Biochemist: The target is a HEAT repeat domain-containing protein from Flavobacteriales, possibly just one domain of it.

Target sequence: MSKHILGLTSKEDGVVSKALRTIHDKGTQASIRPLLEAFAARKDDALREEMLGMLSSMKLSAAEDIFLEALSDPKLAHVAGDILQCLWSCGFMCDGRLALVVEVACQGDFKQAMEGATLLEQVETVQDEKDLLEAQVIVGEAMGDASKKGIAPFLEGMKAHLAMLQDTLM

Starting minibinder: MKEELKKELIALIAELEESGADPRLIRVLKIMLKMFEEPYPDEVIDQFEKEFLKEMAKHPDLYEENKELFDEIFESMRQ

In silico complex, binder last:
Amino acid sequence: MSKHILGLTSKEDGVVSKALRTIHDKGTQASIRPLLEAFAARKDDALREEMLGMLSSMKLSAAEDIFLEALSDPKLAHVAGDILQCLWSCGFMCDGRLALVVEVACQGDFKQAMEGATLLEQVETVQDEKDLLEAQVIVGEAMGDASKKGIAPFLEGMKAHLAMLQDTLM
Amino acid sequence: MKEELKKELIALIAELEESGADPRLIRVLKIMLKMFEEPYPDEVIDQFEKEFLKEMAKHPDLYEENKELFDEIFESMRQ
């Protein structure tokens, strides 16, 4: 494990800050998952916010699949909303994975649903009709679930957007 | 009065879009506009206000400049 990755979990803020600068300057796709894990484990402070900022502006295309795989990881469930935020902030379209995005949004609290809806609503086209239909079923089931009334604005938004995407397949 | 608040929010969003403001700030204001247009239970408004204020903490000058507008919008949502 490289030295700058080990520095991400240091108790000394100066060491963490140096590690973040090194990842900013020299980071590869191998840096992304460790950075996400460090963010997820860190106390709510300025360095944690810096980690999120770095994750939210990733230029490496490999970040998309890493974030999408992380959405299914139970060890990262408490930051699923932040992962969804990273996906839309990086401009990733999540092609073929709209059902996963919608499922995570519909299973979550208010913030997680908000971030998932934001991500879905930036998607302009769809290529995978089965993925789209699965996403529509998930939203429709959530809209019929009384326990999900707390996220209704996002369910309504996602349903409307998926219908718009379906029209683009015609 | 409600229409006046809506017009002011739309104008603020447009100004921020034109100036290239932080997309997270613009996103939360667009959600406010959407929720202002439809009735939602107070519990839903309360959850949104929590997320809204987290974002406003990152933009303190903008928040203070528009605090009256935001306060009136949240009050109107709860009627």

Structural biologist: All structures and changes in binding discussed here are computed, and none has been confirmed by measurement.

Biochemist: How does the binder fare with R27->E/Q47->G?

Structural biologist: It ranks far lower than the starting design. The binder's R27, on helix 2, lies against the target's W88 and T118, hydrogen-bonds to T118 and forms a salt bridge with E115. Glutamate keeps only the packing and brings a negative charge near E115. On helix 3, glycine gives up most of Q47's contact with the target's F110. Either loss could matter.

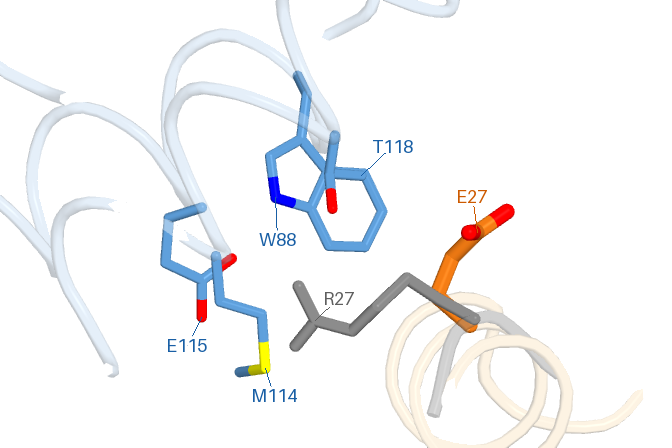
R27->E beside target W88, E115 and T118, with the old side chain gray, the new one orange and target residues blue. Only one of the repeated predictions is pictured each time, with dashes for its possible hydrogen bonds; the text counts only contacts that most of the models share.

Biochemist: What about R27->S/K58->Q?

Structural biologist: Predicted binding is sharply reduced. Serine still touches the target's W88 but seems too short for E115 and T118. On the binder's helix 3, K58 pairs with the target's E49, whereas neutral glutamine finds no lasting partner. The cost can't be divided between the two.

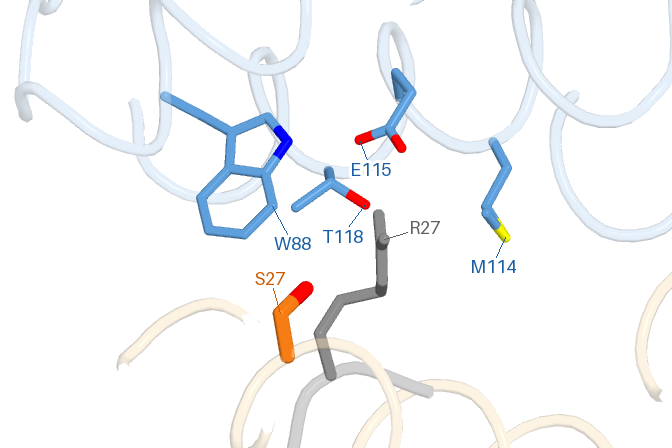
R27->S with target W88, M114, E115 and T118.

Biochemist: And R24->Q/Q47->R?

Structural biologist: That mutant comes out far behind in the prediction. In the starting design, R24 on helix 2 rests against the target's W88, and Q47 against its F110. The mutant can't be placed reliably on the target, so I can't say what the new side chains do.

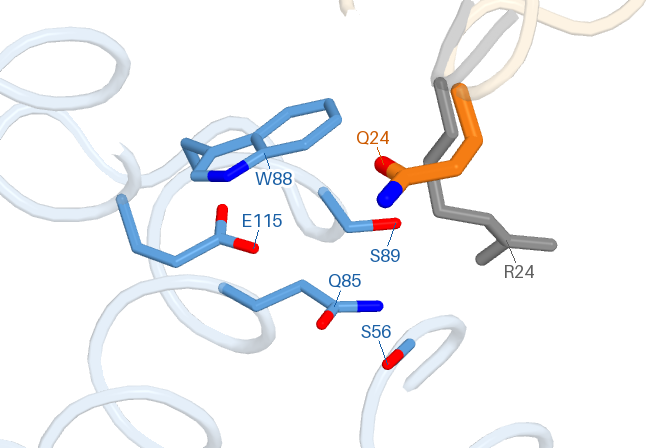
R24->Q among target S56, Q85, W88, S89 and E115.

Biochemist: What happens with E51->D/K58->Q?

Structural biologist: It underperforms badly in silico. The binder's E51, on helix 3, lies along the target's F110, K111 and M114. Aspartate keeps the charge with less reach, and glutamine removes the charge that paired with the target's E49. Both are plausible costs, but the modelled placement is too uncertain to check.

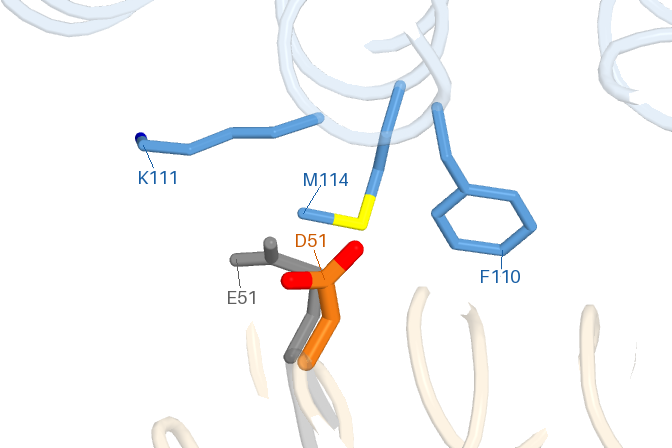
E51->D near target F110, K111 and M114.

Biochemist: How does R27->Q/K34->L compare?

Structural biologist: Predicted binding is essentially unchanged, so the starting design remains the current lead. Glutamine keeps the packing against the target's W88 and T118 and hydrogen-bonds to both E115 and T118, suggesting that position 27 can do without a positive charge. Further along helix 2, K34 only grazes the target's E121, P153 and G157, and leucine just brushes P153. The binder's P23 also gains contact with W88.

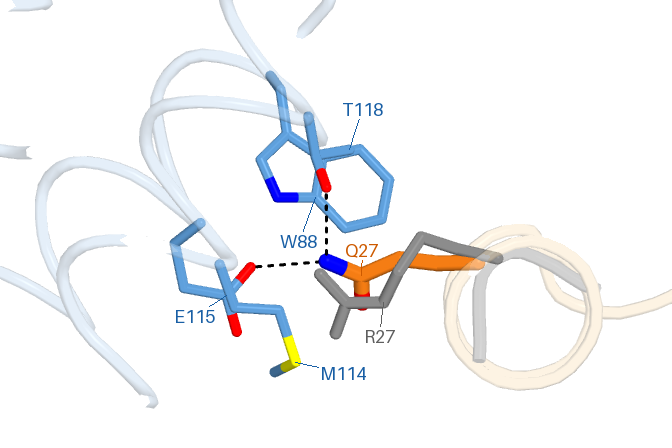
R27->Q with target W88, M114, E115 and T118.

Biochemist: What does V44->S do by itself?

Structural biologist: It is predicted to bind much more weakly. The binder's V44, on helix 3, sits against the target's G150 and P153. Serine trades that packing for a hydrogen bond to the G150 backbone, and the binder's R27 loses its salt bridge to E115. I infer that a snug nonpolar fit is worth more here than the polar bond.

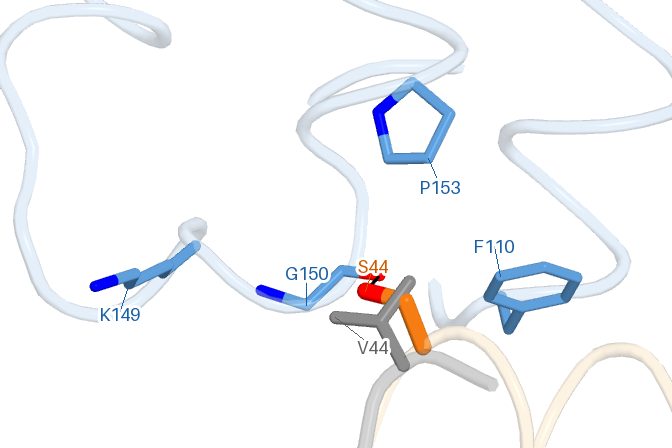
V44->S near target F110, K149, G150 and P153.

Biochemist: Where does R27->V/Q47->N land?

Structural biologist: It ranks lower than the current lead. Valine still meets the target's W88 and T118 but can't make arginine's polar bonds, while asparagine preserves the contact with F110. The binder's R24 takes up a salt bridge with the target's E115, though it also nears the like-charged K111. The contacts point toward position 27, without isolating it.

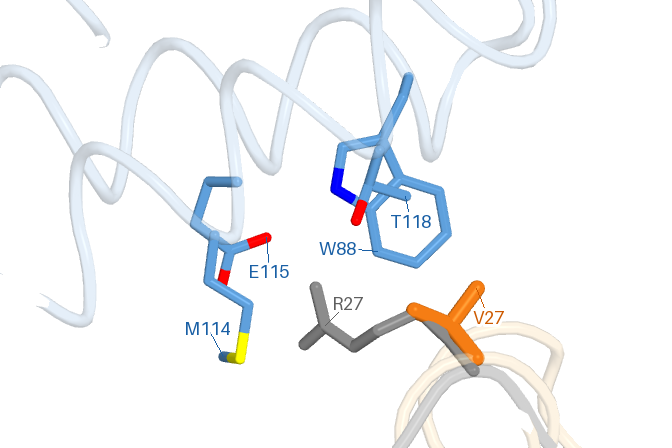
R27->V with target W88, M114, E115 and T118.

Biochemist: And K34->I/K58->R?

Structural biologist: Predicted binding is greatly reduced. Arginine keeps the salt bridge to the target's E49, and isoleucine loses contacts that were only faint. Elsewhere, though, the binder's M35 leaves the target's P153, and its Y40 loses a hydrogen bond to E156. That disturbance may be the cost, but either substitution could cause it.

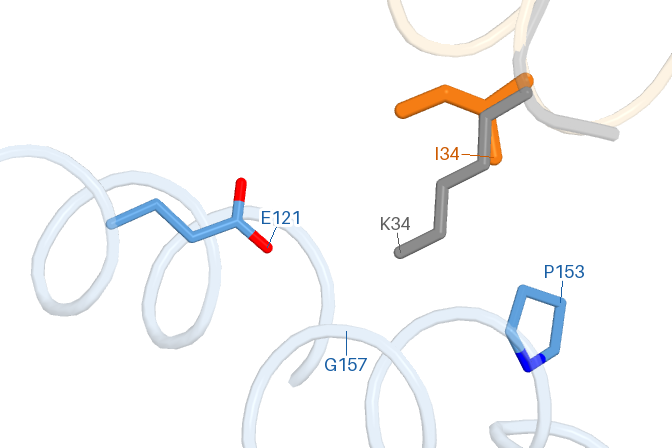
K34->I near target E121, P153 and G157.

Biochemist: What comes of R27->L/K58->H?

Structural biologist: This mutant falls far behind in the prediction. Leucine covers the target's W88 and T118 without the polar bonds, and histidine scarcely reaches E49. The binder's M35 also loses the target's P153. Its R24 again pairs with E115 while approaching K111, which apparently doesn't make up for the losses.

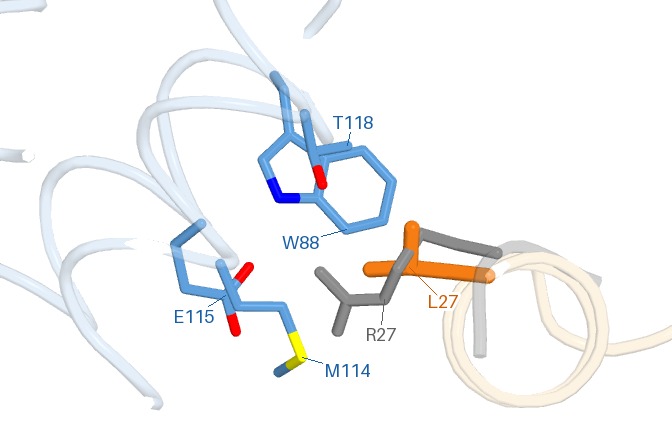
R27->L with target W88, M114, E115 and T118.

Biochemist: How about V44->M?

Structural biologist: It ranks far lower. No trustworthy arrangement of the complex emerges, so the contacts offer no explanation. Methionine is nonpolar but longer than valine, and together with the serine result, this suggests that the spot against the target's G150 and P153 selects for size and shape too.

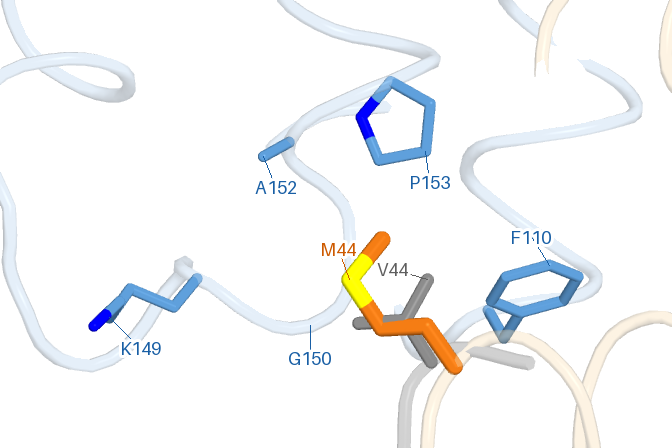
V44->M near target F110, G150, A152 and P153.

Biochemist: And R27->H alone?

Structural biologist: It is predicted to bind far more weakly. Histidine still touches and hydrogen-bonds to the target's T118, but loses W88 and E115, even as the binder's R24 picks up E115. This isolates position 27, and suggests it needs a flexible side chain that engages W88, E115 and T118 together.

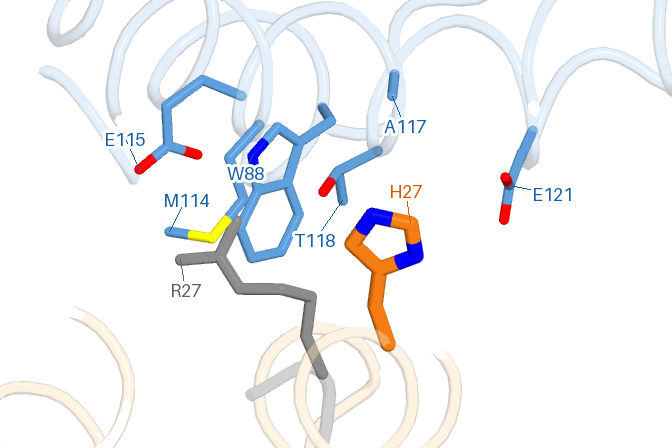
R27->H among target W88, E115, A117, T118 and E121.

Biochemist: What is the result for M35->I?

Structural biologist: It outperforms the starting design in silico and becomes the current lead. Both methionine and isoleucine, on the binder's helix 2, rest against the target's P153, so the contacts don't explain the gain. Perhaps the stiffer, branched side chain fits the proline ring with less loss of freedom.

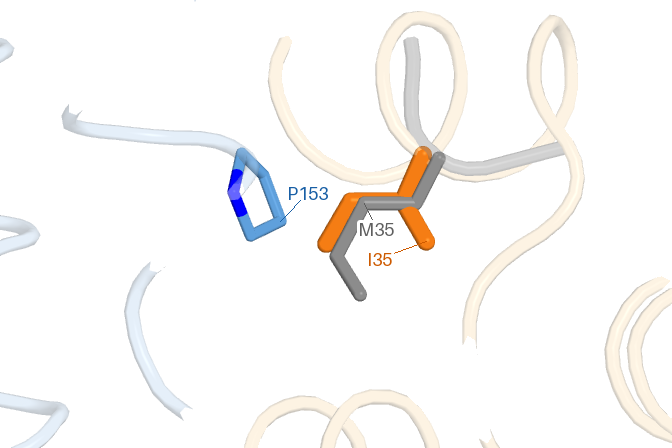
M35->I beside target P153.

Biochemist: With I35 in place, what about R27->N/F48->E?

Structural biologist: It ranks far below the current lead. Its position on the target is uncertain, so I can only reason from the old contacts. Asparagine may be too short to span the target's W88, E115 and T118. On helix 3, glutamate puts a charge where the binder's F48 makes a nonpolar contact with the target's F110.

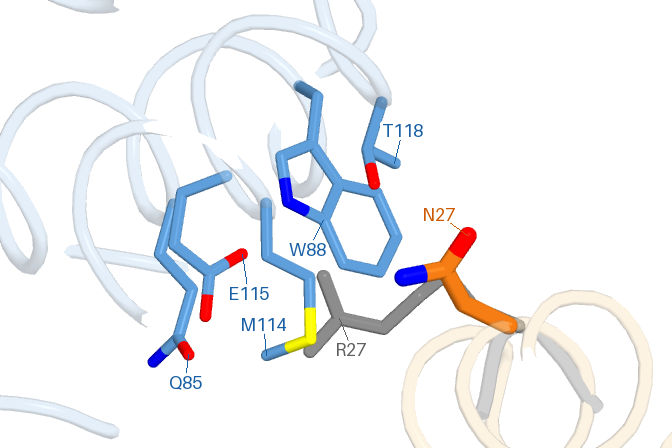
R27->N laid onto the earlier design's pose, with target Q85, W88, E115 and T118.

Biochemist: How does R24->H/R27->Q do?

Structural biologist: Predicted binding is improved, and this becomes the current lead, with I35 retained. In the M35->I design, the binder's R24 touches the target's Q85 and W88 and hydrogen-bonds to S56 and S89. Histidine keeps all but the S56 bond. Q27 again lies against W88 and T118 and bonds to E115 and T118, and the binder's P23 joins in at W88. Removing positive charge near the target's K111 might help, but neither substitution can take the credit alone.

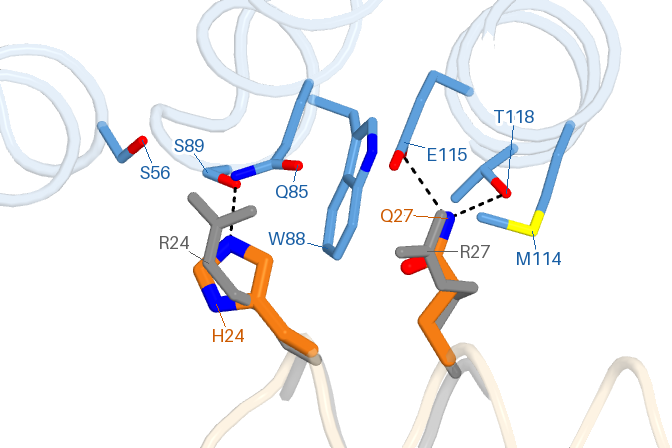
R24->H/R27->Q with target S56, Q85, W88, S89, E115 and T118.

Biochemist: What does I31->T do to that design?

Structural biologist: It ranks about level and isn't carried forward. The binder's I31, on helix 2, nestles against the target's M114 and F154, and threonine keeps both contacts, while the binder's K34 gains one with P153. Threonine branches much as isoleucine does, which may be enough for this nonpolar patch.

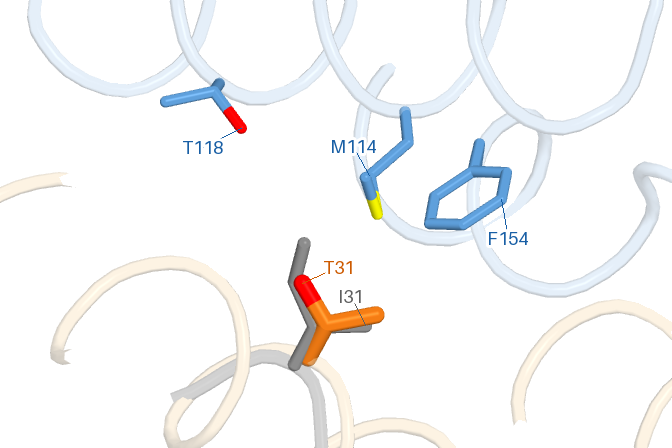
I31->T near target M114, T118 and F154.

Biochemist: And K6->E?

Structural biologist: Predicted binding stays about the same, and the current lead keeps its lysine. Position 6 is on the binder's helix 1, where neither side chain makes a persistent contact with the target. That probably explains why reversing the charge matters so little.

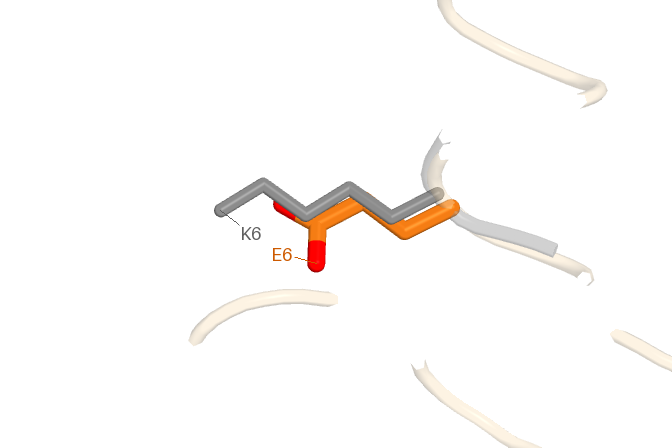
K6->E, with no target residue close enough to be drawn.

Biochemist: What happens with Q27->V/K34->I?

Structural biologist: It underperforms by a wide margin in silico. The binder shifts, and valine meets the target's A117, T118 and E121, losing W88 and glutamine's hydrogen bonds. In the current lead, K34 forms a salt bridge with E121, which isoleucine exchanges for packing against P153 and E156. The binder's H24 also leaves Q85 and S89, and its I31 leaves M114. The lost polar bonds may have held helix 2 in register.

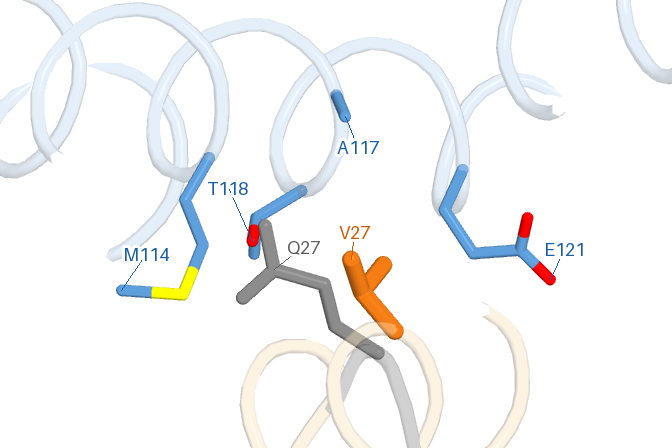
Q27->V, with the old binder laid onto the new pose, near target M114, A117, T118 and E121.

Biochemist: How does Y40->L fare?

Structural biologist: It comes out behind in the prediction. The binder's Y40, in the loop between helices 2 and 3, covers the target's A152 and P153 and hydrogen-bonds to E156. Leucine keeps only P153, and the binder's E38 ends up near the like-charged E156. Tyrosine seems to suit this spot by offering both a ring and a hydroxyl.

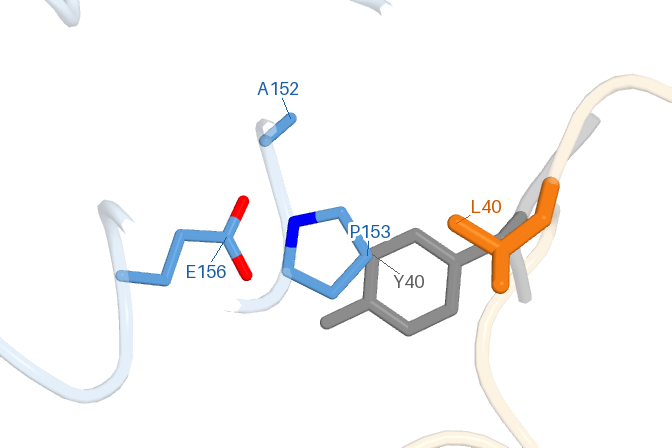
Y40->L near target A152, P153 and E156.

Biochemist: Which design is best overall?

Structural biologist: The one carrying R24->H/R27->Q/M35->I. It ranks higher than the starting design, and its interface is predicted with confidence.

Final sequence: MKEELKKELIALIAELEESGADPHLIQVLKIMLKIFEEPYPDEVIDQFEKEFLKEMAKHPDLYEENKELFDEIFESMRQ

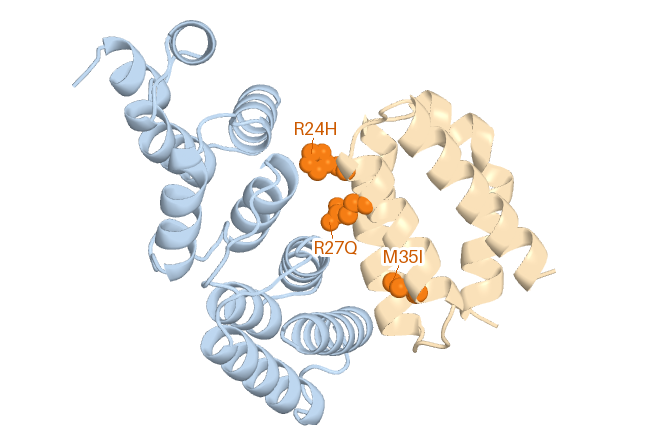
The whole final complex, with the target pale blue, the binder pale orange and side chains that differ from the start as orange spheres.

Biochemist: So what does this target want from a binder?

Structural biologist: The predictions favor a long, polar side chain at binder position 27, glutamine or arginine, that lies against the target's W88 and T118 and bonds to E115 and T118. Alongside Q27, they favor histidine at 24, against the target's Q85, W88 and S89. Around the target's P153, they favor isoleucine at 35, a compact valine at 44 and a tyrosine at 40 that reaches E156. Binder position 31 accepts isoleucine or threonine against M114 and F154.

The binder's Q47, F48 and E51 cover the target's F110, while its K34 and K58 pair with E121 and E49. These look worth keeping, though they change only in double mutants, and leucine at 34 is tolerated in one. The predictions argue against serine or methionine at 44, leucine at 40 and histidine at 27 and, less directly, against short, acidic or purely nonpolar side chains at 27.